The target is a helix-turn-helix type 11 domain-containing protein from Sphingobium, or possibly one domain of it.

Target sequence: MTRQRLGRRQKAILDRLGHGDWVKGRALADDVGVLPTIIFNYVTRLRDRGFEIEGHNVRGYRLARRTAA

Starting minibinder: SKEARELLAELDRIFKELQKKYGSFVDQLEVFIEIVKEILKKAKSEEEKRVARKVLRQAKEVLAEQIEIEEAEAANQ

The two are predicted to dock like this:
Amino acid sequence: MTRQRLGRRQKAILDRLGHGDWVKGRALADDVGVLPTIIFNYVTRLRDRGFEIEGHNVRGYRLARRTAA
Amino acid sequence: SKEARELLAELDRIFKELQKKYGSFVDQLEVFIEIVKEILKKAKSEEEKRVARKVLRQAKEVLAEQIEIEEAEAANQ
């Protein structure tokens, strides 16, 4: 299945998480320019599209690194 | 500021409640935009007006972006 087109803010989330480190939800929301609950919506939709985004109550969000098996 | 953070938190709670009522992100955003318009209309302080205008602009941009995604997906079918 090919990847679907992403909106501008969804791309911004992926770019912000692209280094693989944890980013707190409020920091991500501030950087993207939306409310924190909208970040949660975007993360859910990105997960539905196959992005492995990890969530942590304290640490925020992280894009999981692919590990070759 | 404290006033800005409190209004932002209230708006976030409002969006959270809309998620429970509406299954579509577009529907949630459309209803949210109308609520923020009413808050802006009734805002008394310049700080509240500034926050409401910022959130309204952001919500409209998010809605437009989501509509573009859904139109592109429909065109590919």

All structures and changes in binding described here are computed, and none has been confirmed by measurement.

The first candidate carries E61Y and I69S in the binder's third helix, where E61 forms a salt bridge with target R9 and I69 packs against target L6 and G7. With these substitutions, predicted affinity falls sharply. No reliable bound arrangement emerges. Losing a charge pair, a nonpolar contact or both could be responsible, and the starting design remains the parent.

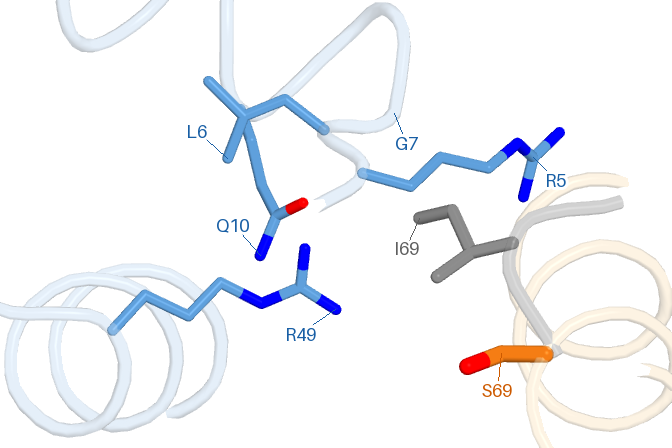
I69S beside target L6 and G7, with the old side chain in gray, the new one in orange and target residues in blue. Here and below, any dashes link polar atoms that lie close in one sampled model; the description keeps to bonds found in a majority of the models.

The next candidate combines I69A with N76S, at a binder position that only grazes target R5. Checked in silico, it looks like a downgrade. Neither new residue keeps a steady contact. Binder Q19 gains a hydrogen bond to the target's T37 backbone, but binder F25 and E73 lose target R45 and R49, respectively. Alanine may be too short to reach the L6 loop, though its effect is not isolated.

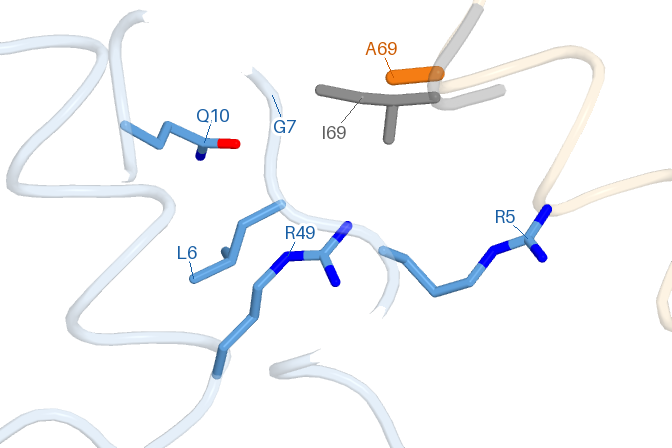
I69A near target L6 and G7.

E65K replaces the binder's other salt-bridge partner for target R9. Judged against the parent, its predicted effect on binding is a large reduction. The model finds no convincing complex, plausibly because lysine puts a positive charge where the arginine had a negative partner.

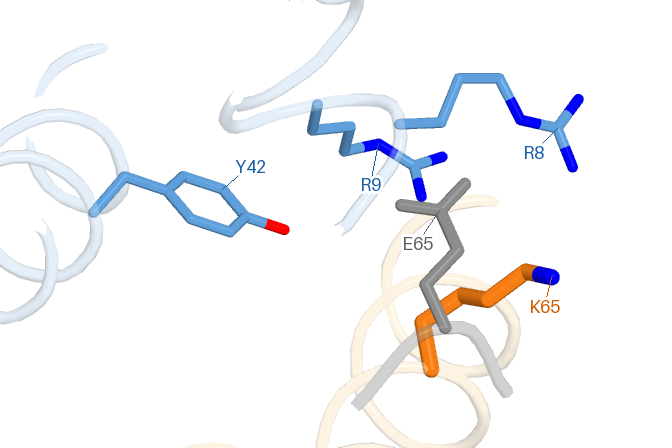
E65K beside target R8 and R9.

In the binder's first helix, D12 rests against target L35 and P36 and hydrogen-bonds to T37, including its backbone. If the binder takes on D12L, its engagement will likely be severely impaired. Its placement becomes uncertain. T37 lies at the start of a target helix, where exposed backbone NH groups commonly welcome an aspartate, and leucine cannot accept such bonds.

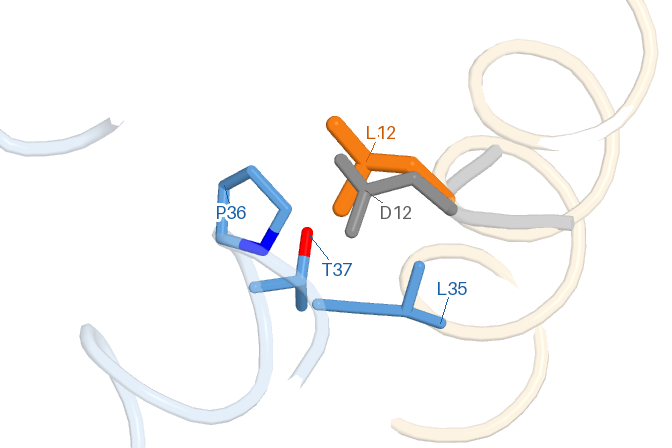
D12L laid onto the parent's pose, near target L35, P36 and T37.

Further along that helix, Q19D changes a glutamine that lies against target T37 and hydrogen-bonds to N41. Predicted affinity falls, and no dependable pose is found. Aspartate is shorter and lacks the amide's hydrogen-bond donor, so it may be unable to span the two residues.

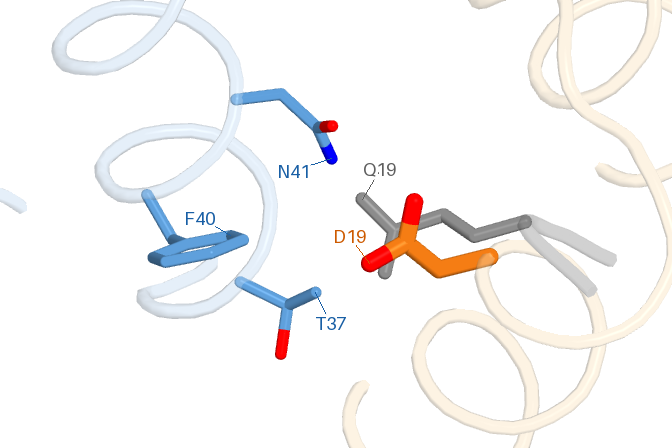
Q19D near target T37 and N41.

Between these binder positions, F15 packs against target T37 and I38. Checked in silico, F15V looks like an upgrade, and it becomes the parent. Valine keeps both contacts. Binder Q19 gains a hydrogen bond to the target's T37 backbone and binder F25 reaches I38, while binder D12 loses target L35 and F25 loses Y42. The smaller side chain may let its neighbors settle more snugly around the target helix.

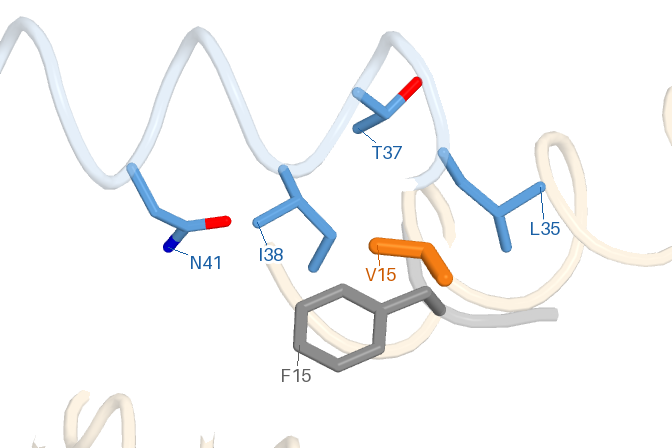
F15V beside target T37 and I38.

E65R and E73N together replace the binder's salt bridges to target R9 and R49. Against the new parent, the computed effect is a large reduction in binding, with no trustworthy pose. Arginine facing arginine suggests repulsion, consistent with E65K, although E73N may contribute.

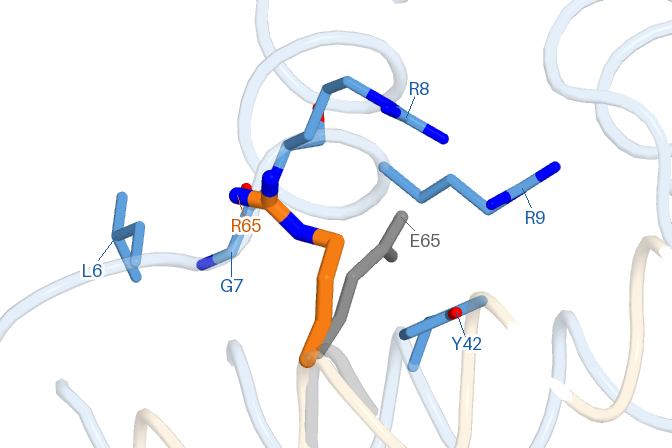
E65R laid onto the parent's pose, near target R8 and R9.

F25, in the binder's second helix, now packs against target I38 and N41. With F25W, engagement will likely be much weaker. The complex cannot be modelled with confidence, perhaps because the larger indole does not fit the space the phenyl ring occupies.

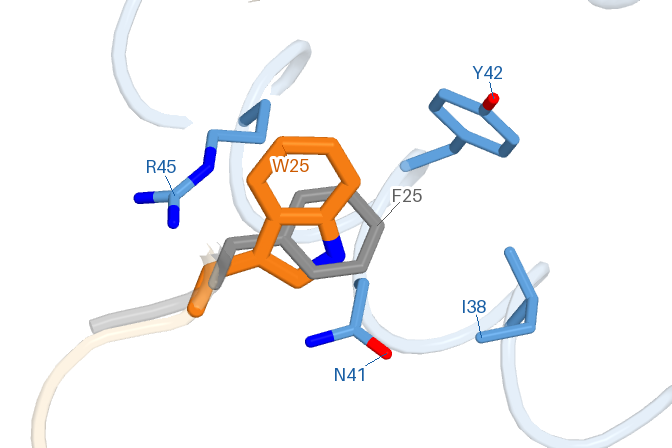
F25W laid onto the parent's pose, near target I38, N41 and Y42.

Q19H and Q28S alter two binder glutamines that hydrogen-bond to target N41, with Q19 also bonding to the T37 backbone. Predicted affinity drops steeply. H19 still bonds to N41 and packs against it but loses the backbone bond, and S28 makes no lasting contact. Target I38 gains binder V62 as a partner and loses V15. The glutamines' reach probably matters, though their shares cannot be separated.

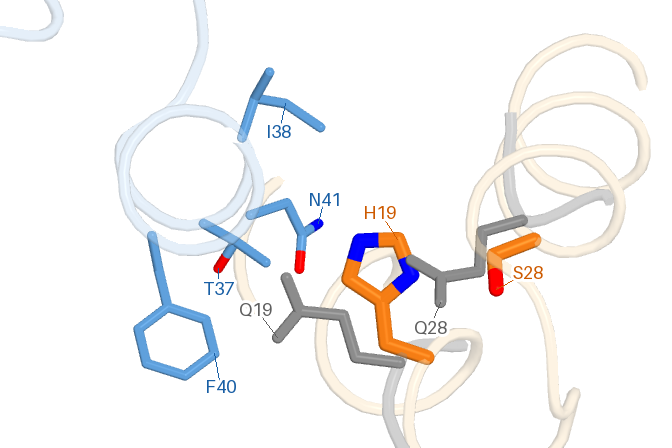
Q19H and Q28S near target T37 and N41.

F25E puts a carboxylate in place of the binder ring that covers target I38 and N41. In silico, this looks like a major downgrade, and no clear binding mode remains. Glutamate probably suits the nonpolar I38 poorly. Taken with F25W, the result suggests that both size and hydrophobicity count here.

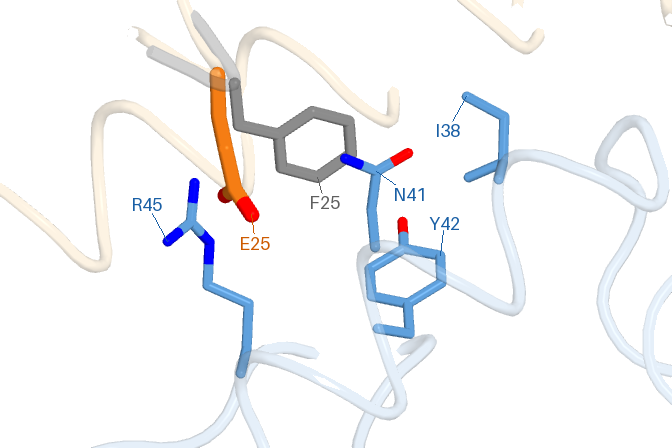
F25E laid onto the parent's pose, near target I38, N41 and Y42.

Another candidate pairs D12V, at the binder's contact with target P36 and T37, with Q28Y, at its hydrogen bond to N41. The predicted effect is a large loss of binding, without a credible pose. Valine cannot reproduce the aspartate's hydrogen bonds, and tyrosine may add crowding.

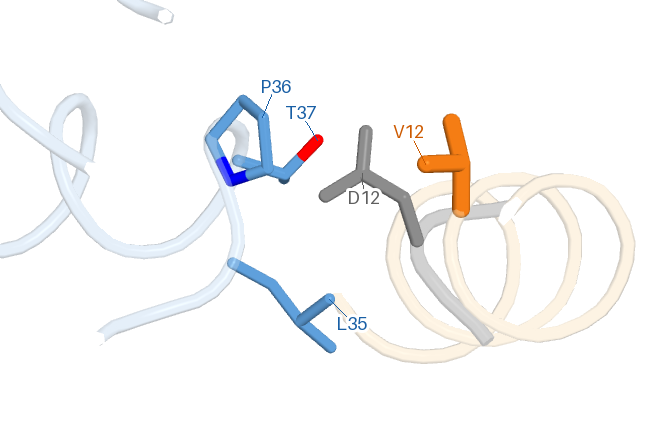
D12V laid onto the parent's pose, near target P36 and T37.

D12Y and E61Q change the binder's acidic partners for target T37 and R9. If the binder takes on both, engagement will likely be badly impaired. The model cannot place it reliably. Tyrosine is bulky for the start of a helix, and glutamine cannot form a salt bridge, so either could explain the loss.

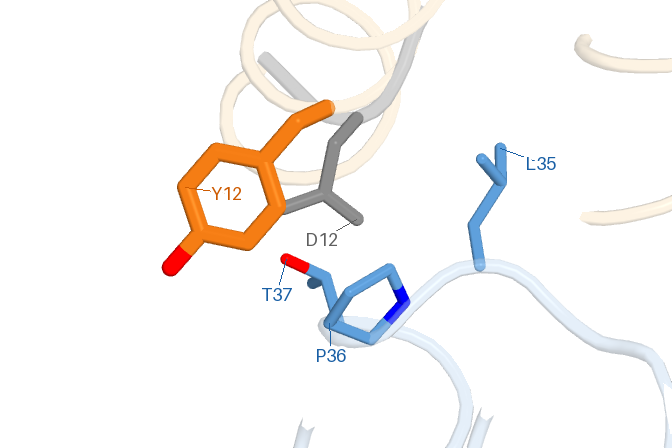
D12Y laid onto the parent's pose, near target P36 and T37.

Binder E65 packs against target R9 as well as pairing with its charge. With E65L alone, predicted affinity falls sharply and the pose is unresolved. Leucine introduces no repulsion and could still offer packing, which suggests that the carboxylate itself is needed.

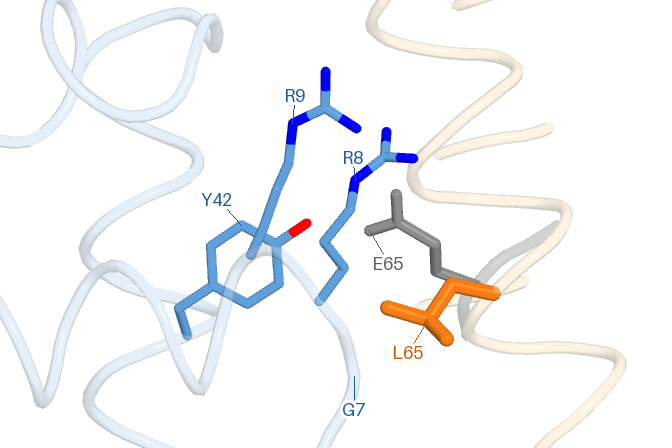
E65L laid onto the parent's pose, near target R8 and R9.

D12T places a small polar residue at the binder's hydrogen-bonding site on target T37. Checked computationally, it looks like a severe downgrade, again with no well-defined complex. A hydroxyl apparently cannot stand in for the aspartate's charge and geometry.

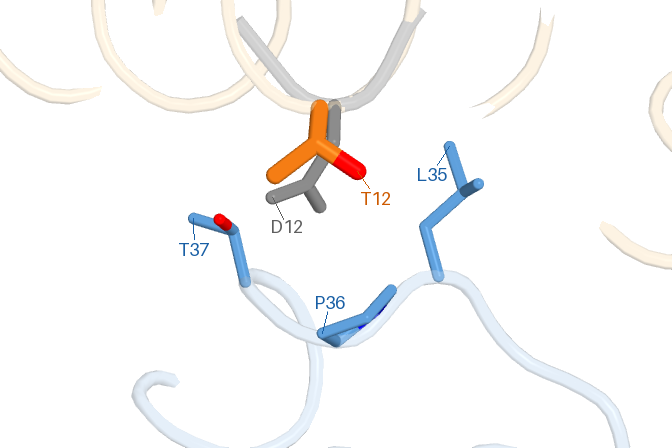
D12T laid onto the parent's pose, near target P36 and T37.

I69V and E73Q change the binder residues that pack against target L6 and G7 and form a salt bridge with R49. Their predicted effect is a large improvement, and this candidate becomes the parent. V69 keeps L6 but not G7, Q73 only brushes R49, and binder F25 regains target Y42. These contacts do not readily explain the gain, and neither substitution can be credited alone. They do suggest that the R49 salt bridge is dispensable.

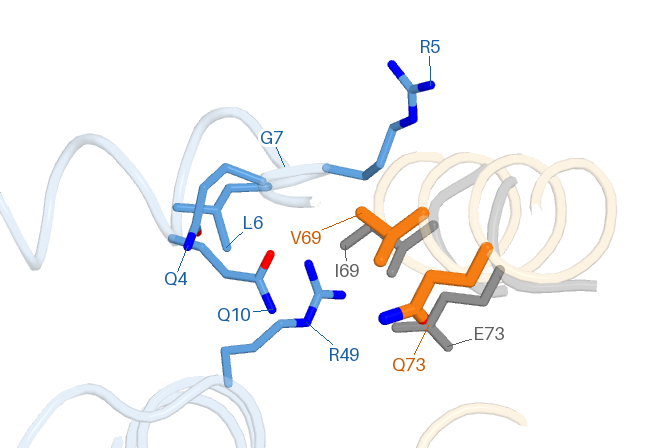
I69V and E73Q near target L6, G7 and R49.

D12Q and Q19R replace the binder residues that hydrogen-bond to the target's T37 backbone, with Q19 also holding N41. Engagement is expected to be greatly impaired. No secure pose is found. Both side chains are longer than before and may overshoot their partners, and the negative charge at position 12 is gone.

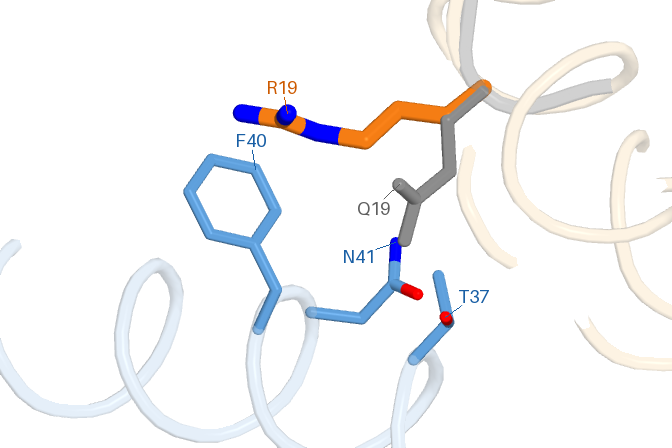
Q19R laid onto the parent's pose, near target T37 and N41.

V62M and Q66E lie in the binder's third helix, where V62 packs against target R9 and Q66 lightly touches Q10 and R45. Predicted affinity holds about steady, and the parent is kept. M62 extends from R9 to target V34 and Y42, while E66 packs against R45 and forms a salt bridge with it. Binder L8 gains target L35, and binder Q58 loses its packing on G33. The added contacts may be offset by the cost of ordering flexible side chains and stripping water from charges.

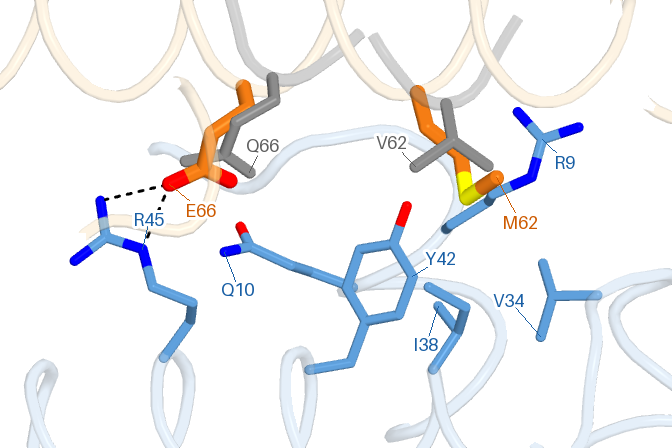
V62M and Q66E near target R9, V34, Y42 and R45.

D12S and E65Q neutralize the binder's partner for target T37 and the glutamate that now bridges both R8 and R9. In silico, this looks like a large downgrade, with no dependable bound arrangement. Both replacements remain polar, so the result fits a need for negative charge at one site or both.

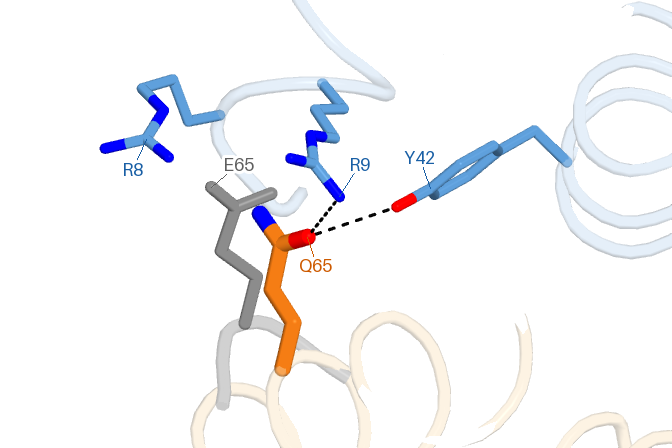
E65Q near target R8 and R9.

The best design carries F15V, I69V and E73Q. It is predicted to bind far better than the starting design, with a confidently modelled interface.

Final sequence: SKEARELLAELDRIVKELQKKYGSFVDQLEVFIEIVKEILKKAKSEEEKRVARKVLRQAKEVLAEQIEVEEAQAANQ

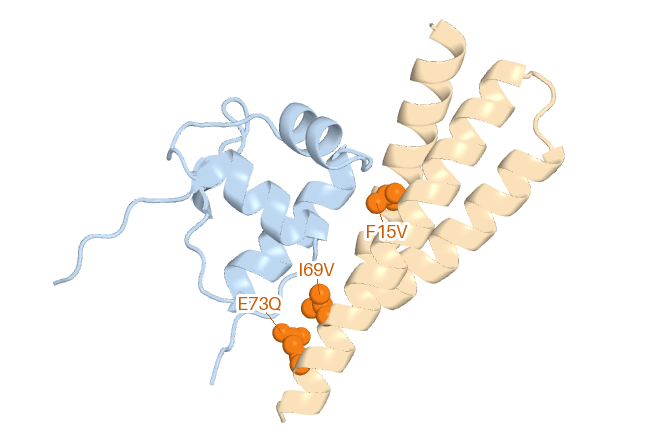
The final complex, with the target in pale blue, the binder in pale orange and the side chains that differ from the start as orange spheres.

The predictions favor a binder with two acidic anchors: D12 hydrogen-bonded to target T37, and E65 paired with target R8 and R9. Binder E61 also pairs with R9, though it is never changed alone. Around target N41, they favor keeping the long, neutral amides of binder Q19 and Q28, with the clearer evidence for Q19.

Nonpolar contacts appear to need moderate size: valine at binder position 15 against target T37 and I38, and phenylalanine at 25 against I38, N41 and Y42. Valine at 69, against target L6, is favored in combination with glutamine at 73. Binder F32 on target L35, Q58 on G33 and A72 on R5 round out the modelled interface but are untested, while 62 and 66 tolerate a joint change.

The predictions argue against removing either acidic anchor, placing positive charge opposite target R9, and enlarging or charging binder F25. Shrinking position 69 below valine also looks unfavorable, though only in paired substitutions. Salt bridges to target R45 and R49 appear optional, and extra contacts alone do not ensure stronger predicted binding.